Mutations in a minibinder against a LiaF-like domain protein

The target is the cell wall-active antibiotics response LiaF-like C-terminal domain-containing protein of Sphaerimonospora thailandensis.

Target sequence, possibly a single domain of the protein: MNGIPKKTGRFVWHPVGAVQIGDYAVSVGEGRLDLSDLALGPGARVRFNASVSVGQLTVIVPATARVEVHGYARLGEVKIGHRVEDGTGVRFDRVLEPEVTGTSDAPTIELHVRAGIGDVEVRPAA

Starting minibinder, 77 residues: NPNETEEEREFRKRVLRAVVNRLPRKAQAPFALLENYGEVEFTEEDDRELEEMRREFPGEIRRARREVIREVARALQ

A model of the two together, with the target as the first chain:
């Protein structure tokens, strides 16, 4: 009856095109933003904002894109690639380069990830 | 959290309150503010207060983080 609020739960998002670029938020729970199939043209630049107030957030980024990650956690952990920072008021900014050679006009994803209490992970697709 | 409804905020606060209630009694009063720490915007005073709690109760802050994860999992069943 008075059920779980809408942004509470386990969410998985798979944006593939331009109309799905934007903001993704979880109030309480777990979020997974899978950008591995996002269609981006050469030299394109797009911005994603993803957040979780309480819980965990994972963002999977395509290996073919340059990803500018701006990570923040009020209390918890921010992991970007193989680097991790944890504590209180964590700010952790990092650029993930594309894994393929000769990608000087690779698309760029500007990625802002935030957690209130909890963990954020940003990792490349396998 | 942008666009969080009042209902969503109240549920989040209830989850955090349950976490605080599971901490040792001496940590419950200092950690009562966790109820509001689900927001990604904190004041400078909130940040200072959280750092003091972390310094004084390092094990309890780590336990609170794990209990949040457990409460979220329980709430989603």
């Amino acid at each position: 009856m008075n059920g779980i609020p809408k942004k509470t739960g386990r969410f998985v998002w798979h944006p593939v095109g331009a109309v799905q670029i934007g903001d993704y938020a979880v109030s309480v729970g777990e979020g997974r933003l899978d950008l591995s199939d996002l269609a981006l043209g050469p030299g394109a630049r797009v911005r994603f904002n993803a957040s979780v107030s309480v819980g965990q957030l994972t963002v999977i980024v395509p290996a073919t894109a340059r990803v500018e990650v701006h990570g923040y956690a009020r209390l918890g952990e921010v992991k970007i690639g193989h680097r991790v920072e944890d504590g209180t008021g964590v700010r952790f900014d990092r650029v993930l380069e594309p894994e393929v050679t000769g990608t000087s006009d690779a698309p760029t994803i500007e990625l802002h990830v935030r957690a209130g209490i909890g963990d954020v992970e940003v990792r490349p697709a396998a | 959290n942008p666009n969080e409804t009042e209902e969503e905020r109240e549920f989040r606060k209830r989850v955090l309150r349950a976490v605080v209630n599971r901490l040792p009694r001496k940590a419950q009063a200092p950690f009562a503010l966790l109820e509001n720490y689900g927001e990604v915007e904190f004041t400078e005073e909130d940040d200072r207060e959280l750092e003091e709690m972390r310094r004084e109760f390092p094990g309890e802050i780590r336990r609170a983080r794990r209990e949040v994860i457990r409460e979220v999992a329980r709430a989603l069943q």

Nothing here has been tested in an assay, and all structures and effects on binding are a model's predictions.

The first design makes the binder mutations E8W+V15I and comes out behind the starting sequence in the prediction. Originally, binder E8 in helix 1 rests against target P5 and holds target K7 by a salt bridge and a hydrogen bond to its backbone, while binder V15 grazes target V28. Tryptophan cannot form that salt bridge, but the variant cannot be placed reliably, so the cause is uncertain. The start remains the reference, meaning the best design so far, on which each new one is built and against which it is judged.

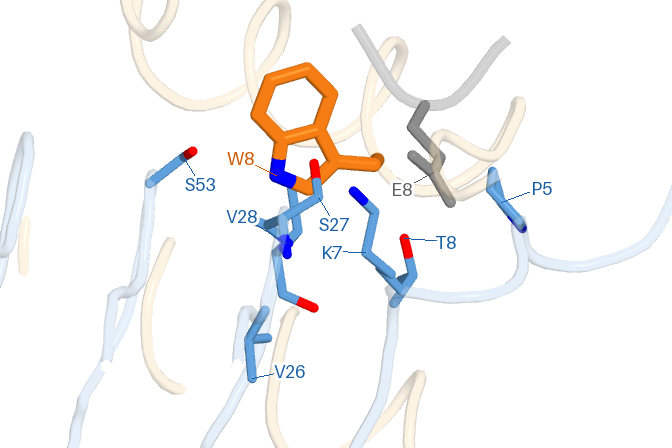
E8W, with the variant laid onto the earlier pose near target P5, K7 and S27; in the close-ups the old side chain is gray, the new one orange and target residues blue. Each close-up shows one of several predicted models, with close polar atoms joined by dashes; the description keeps to bonds found in a majority of the models.

For E4S+D47E, the predicted effect is negative. In the reference, binder E4 hydrogen-bonds to target S27, and binder D47 forms a salt bridge with target R74. Shortening one side chain and lengthening the other could misalign either pair, although there is no dependable pose in which to check this.

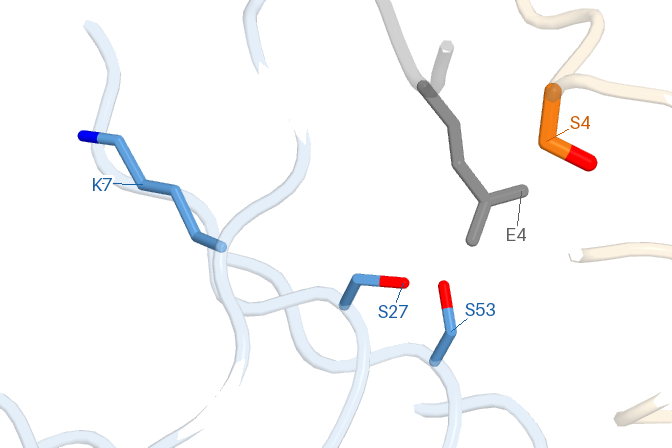
E4S beside target K7, S27 and S53.

R54Y+P58K, both in helix 3, comes out far ahead in the prediction. Binder R54 lay against target G87 and T88, whereas the tyrosine covers target L75, G76, D86 and G87 and hydrogen-bonds to D86. Binder K58 adds a salt bridge to the same aspartate, where proline had no lasting contact, and binder R62 gains one with target E77. A flat ring suits the exposed backbone around glycines, and removing a proline may regularize the helix, but the contributions cannot be separated. This design becomes the reference.

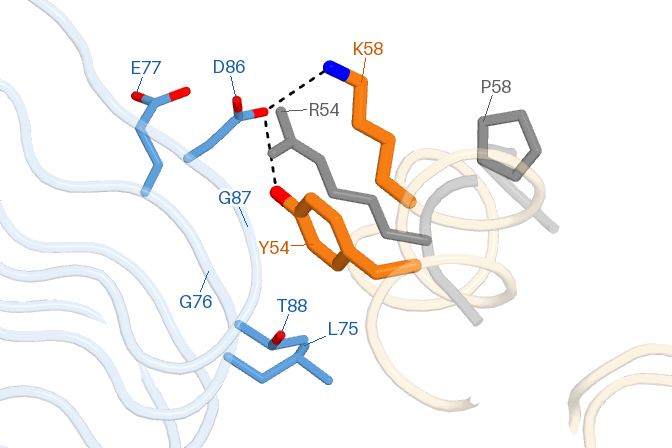
R54Y+P58K, with the old binder laid onto the new pose, near target L75, G76, E77, D86, G87 and T88.

N1P+E60D leaves the prediction about level and is not kept. Binder P1 settles against target S53, which the asparagine only brushed, and neither acid at binder position 60 engages the target. A small extra contact at the chain's end appears to count for little.

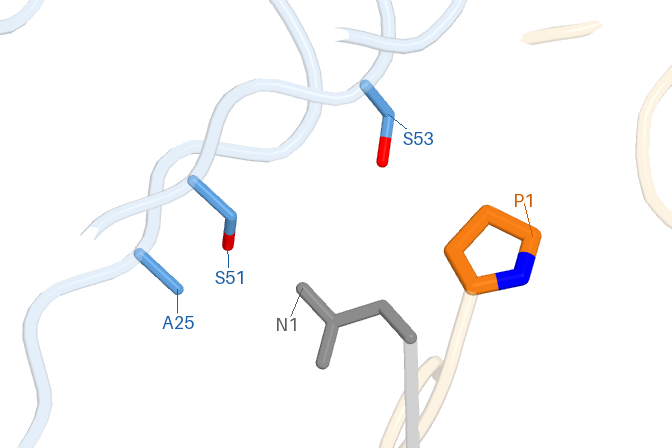
N1P with target A25, S51 and S53.

The predicted effect of Y37R+R62Q is strongly negative. Binder Y37 reaches from a loop across target R74, G116 and I117, but arginine retains only a glancing contact with R74, whose charge may repel it. Glutamine at binder position 62 gives up the salt bridges to target E77 and D119, and the bridge from binder D47 to target R74 also disappears. Either mutation could account for much of the decline.

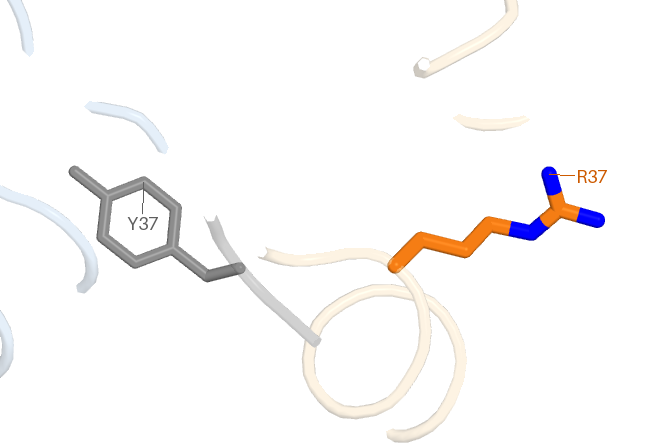
Y37R, with the old binder laid onto the new pose and no target residue near enough to draw.

With R66L+I69R, the predicted effect is roughly neutral, and the reference stands. Binder R69 trades isoleucine's contact with target G29 for a salt bridge to target E30 and contact with Q56, while binder L66 loses only faint contacts. Elsewhere, binder E8 gains a salt bridge to target K7 and binder E51 loses a hydrogen bond to target T88, so gains and losses may cancel.

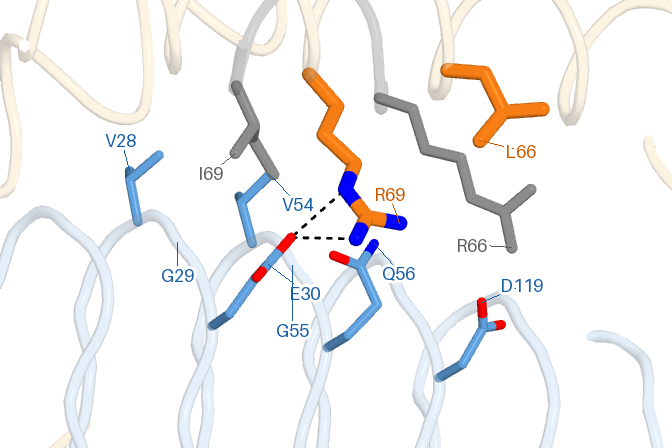
R66L+I69R among target G29, E30, Q56 and D119.

E51N+Y54R falls far behind in the prediction. Binder N51 still touches target T88 but lacks the glutamate's hydrogen bonds. The restored binder R54 forms a salt bridge with target D86 yet no longer covers G76, and binder I61 parts from target L75. Together with the earlier R54Y design, this suggests that tyrosine fits the patch better than a complementary charge does, though E51N may share the cost.

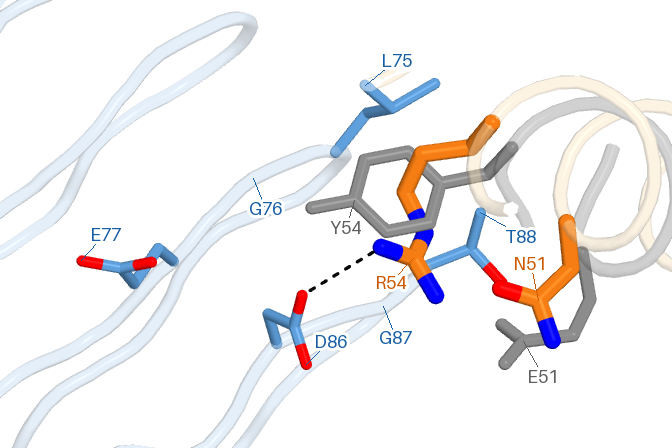
E51N+Y54R facing target L75, G76, D86, G87 and T88.

F11M+K58R has a negative predicted effect. The ring of binder F11 sits among target I4, P5, T8 and V28, whereas methionine only skims T8 and V28. Binder R58 keeps the salt bridge to target D86 and adds one to E77. The lost packing is the visible cost, but an added salt bridge does not prove the arginine harmless.

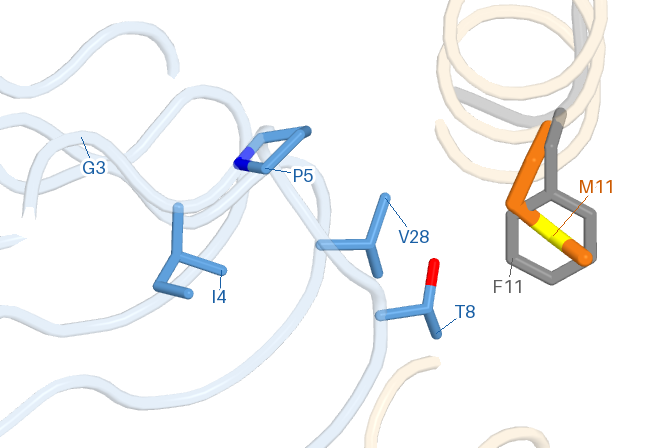
F11M among target I4, P5, T8 and V28.

The prediction hardly moves with N3E+A75E, which is set aside. Before and after mutation, binder position 3 makes only marginal contact with target K7, as does binder position 75 with target I4. Neither new charge finds a firm partner, which probably explains the indifference.

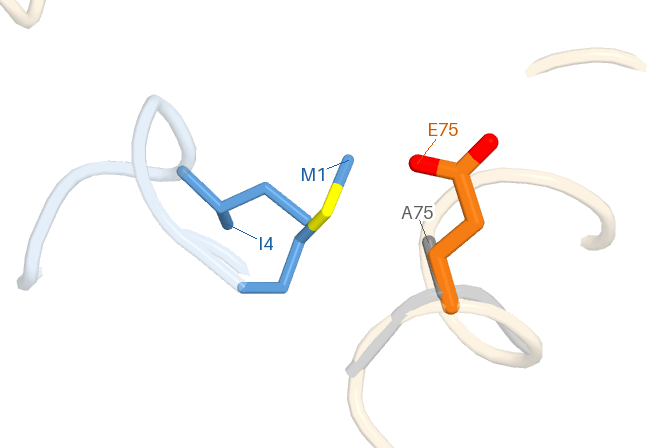
A75E near target M1 and I4.

E4A+Y37V comes out behind in the prediction. Alanine removes the hydrogen bond from binder E4 to target S27. Binder V37 still meets target R74 and I117 but misses G116, and binder F42 also loses touch with target R74. Valine may be too small to span the surface that tyrosine covers, although the missing hydrogen bond could matter too.

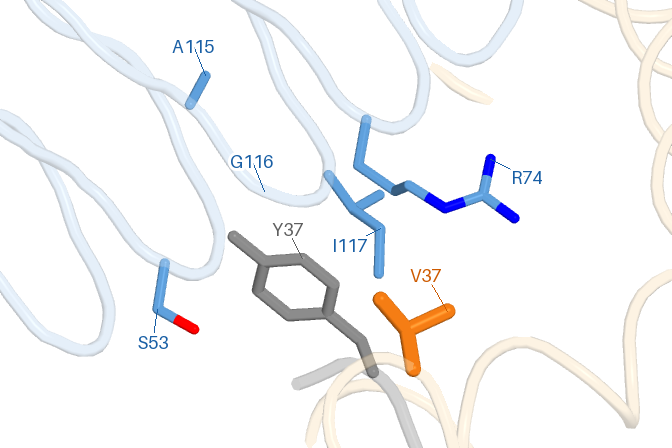
Y37V against target R74, G116 and I117.

For F11A+Y54W, the predicted effect is negative by a wide margin. Of the target residues around the phenylalanine, binder A11 keeps only P5, and nearby binder E8 loses its packing against target P5 and K7. Binder W54 reproduces the tyrosine's contacts, including the hydrogen bond to target D86. The visible losses lie mostly in helix 1, but the larger ring may carry a cost that its contacts do not reveal.

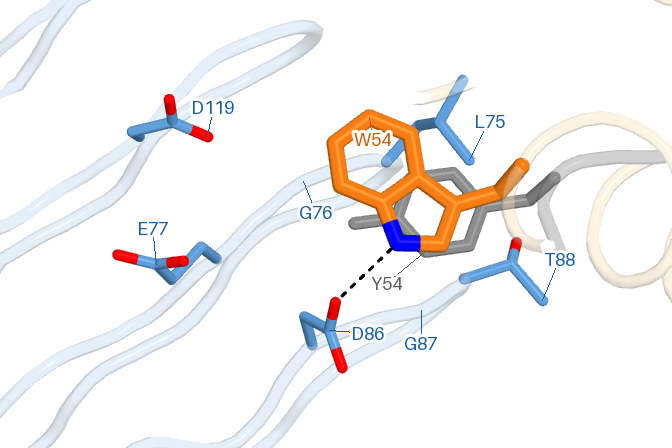
Y54W over target L75, G76, D86 and G87.

E8F+L34F trails the reference in the prediction. Binder F8 retains target S27 but gives up P5 and K7. In helix 2, binder F34 adds target R74 to the leucine's contacts with L75 and I117. As with E8W, an aromatic group replaces an acid beside a target lysine, and this plausibly outweighs the extra contact from helix 2.

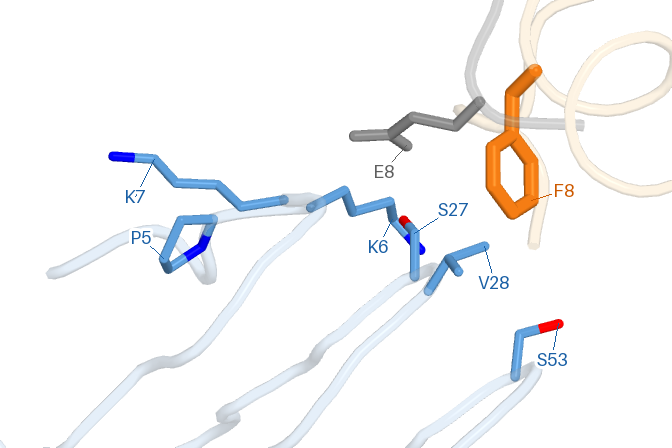
E8F beside target P5, K7 and S27.

The predicted effect of V19I+A73I is positive. Neither original residue has a persistent contact with the target. Binder I73 now reaches target G9 and E30, binder I19 lightly touches target V54, and binder I69 gains target G55. Binder F31 also shifts from target L75 to I117. The larger hydrophobic side chains probably fill unused space, more visibly at position 73, though neither is tested alone. Both pass into the new reference.

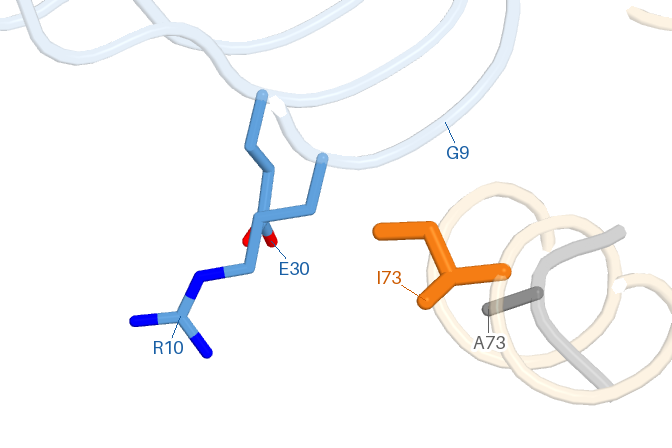
A73I with target G9, R10 and E30.

E7D+I19Q lands far behind this reference in the prediction. Binder position 7 switches from target P5 to target N2, and binder Q19 loses the slight contact with target V54. These small changes do not explain so large a drop. One possibility is that a polar group at position 19 disturbs the binder's own hydrophobic packing.

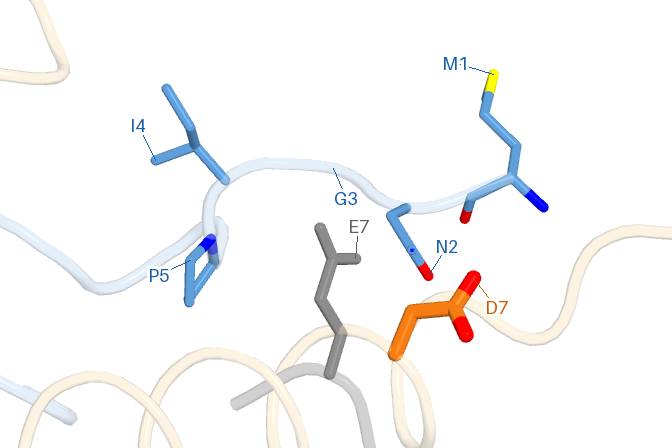
E7D alongside target residues M1 to P5.

With E8Q+L34Y, the predicted effect is negative. Binder Q8 keeps target P5 and hydrogen-bonds to the backbone of target K6, but leaves K7 and S27. Binder Y34 gains target R74, while binder Y37 loses target I117. The result again fits a preference for glutamate at position 8, but it equally fits an aromatic ring at position 34 being unwelcome.

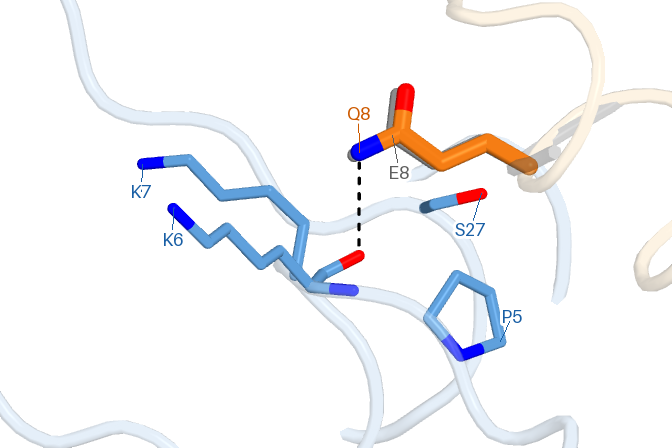
E8Q near target P5, K6, K7 and S27.

V15I+R62K comes out about even in the prediction and is not adopted. Binder I15 lies against target V28 as valine does, and binder K62 preserves the salt bridges to target E77 and D119, so either basic residue seems to serve. The tolerance of V15I here also points toward E8W as the likelier problem in the first design.

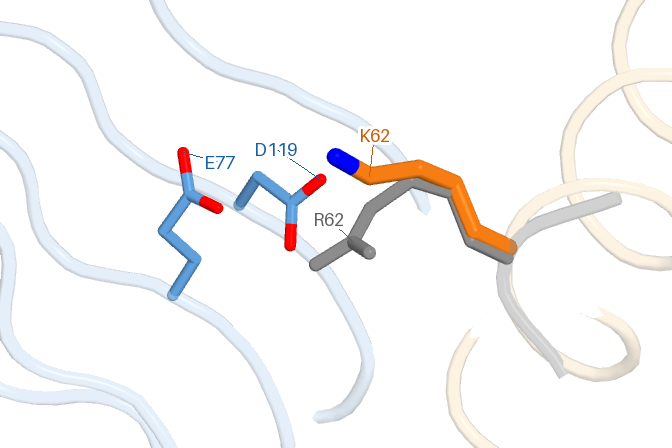
R62K opposite target E77 and D119.

E51W+R62Q comes out behind in the prediction. Binder W51 makes fuller contact with target T88, which the glutamate scarcely reaches in this reference, but binder Q62 only brushes target E77 and D119. Both designs containing R62Q lose ground while the one with lysine holds level, suggesting that this acidic patch needs a positive partner.

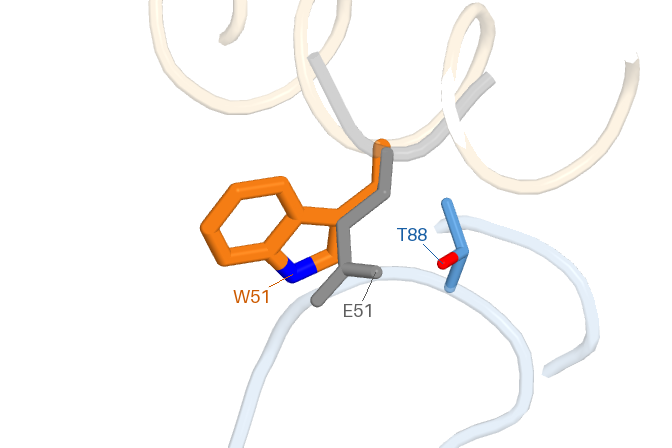
E51W next to target T88.

For E51N+R65M, the predicted effect is negative. Binder N51 gains a hydrogen bond to the backbone of target T88. Binder M65 lies on target G55 and G118 but cannot keep the arginine's salt bridge to target D119, and binder Y54 loses its hydrogen bond to target D86. These polar losses may contribute, although E51N has now appeared in two unfavorable designs and may itself be responsible.

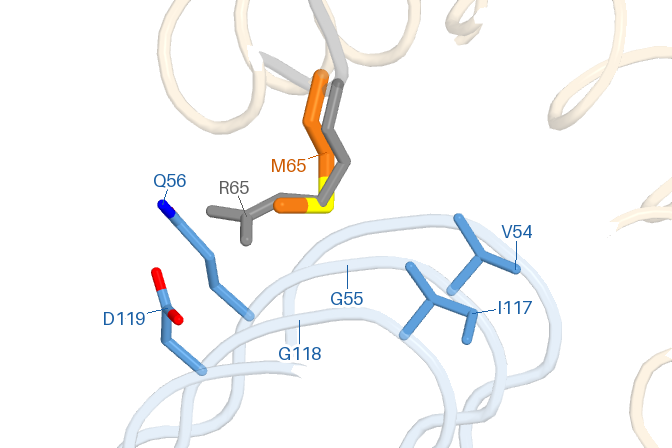
R65M among target G55, G118 and D119.

F11A+R65I is about level with the reference in the prediction and is not retained. Binder A11 again keeps only target P5, and binder I65 exchanges target G118 and the salt bridge to D119 for contact with I117. Either the new hydrophobic contact offsets the losses, or binder F11 and R65 matter less than their contacts imply. The earlier declines with F11M+K58R and F11A+Y54W therefore cannot simply be assigned to position 11.

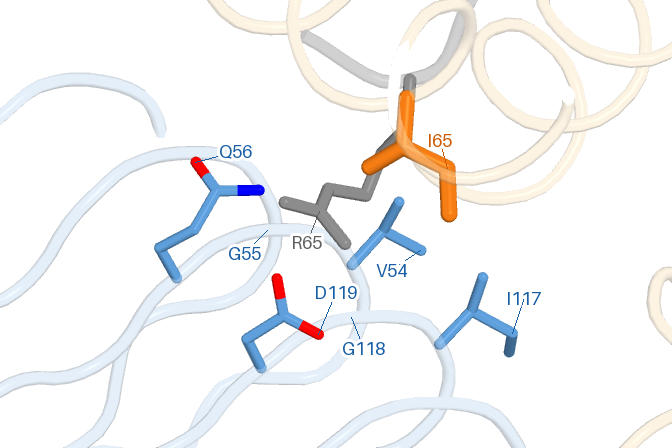
R65I among target I117, G118 and D119.

The best design overall carries V19I+R54Y+P58K+A73I. It comes out far ahead of the start in the prediction, and its interface is modelled with confidence.

Final sequence: NPNETEEEREFRKRVLRAIVNRLPRKAQAPFALLENYGEVEFTEEDDRELEEMYREFKGEIRRARREVIREVIRALQ

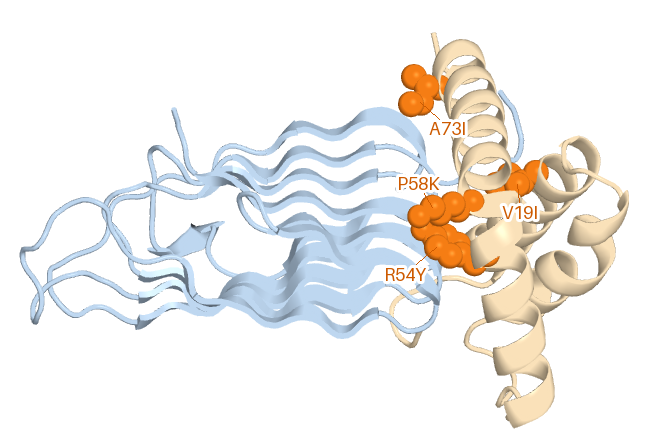
The whole final complex, with the target pale blue, the binder pale orange and the side chains that differ from the start as orange spheres.

The predictions favor a binder whose helix 3 combines close packing with positive charge. Tyrosine at binder position 54 covers target L75, G76, G87 and T88 and hydrogen-bonds to D86. Lysine at binder position 58 pairs with target D86, and arginine or lysine at position 62 pairs with target E77 and D119. Binder R65 and R66 also reach target D119, though R65 appears replaceable in at least one setting. Isoleucines at binder positions 19 and 73 are favored as a pair, with the latter extending the interface to target G9 and E30.

Elsewhere, the predictions favor keeping binder Y37 across target R74, G116 and I117, with binder F42 and D47 also holding R74, and keeping glutamate at binder position 8 beside target P5 and K7. Binder F11, V15, L16, F31 and L34 supply nonpolar cover for the surface formed by target I4, V28, V54 and I117, although the need for F11 is unsettled.

The changes to avoid in the binder are a neutral residue at position 62, arginine or valine at 37, arginine and possibly tryptophan at 54, glutamine at 19, and aromatic or amide replacements at 8. Aromatic rings at 34 and substitutions at 51 likewise appear only in designs that fall behind. Because every mutation is made alongside another, these preferences remain inferences, firmest where several designs agree.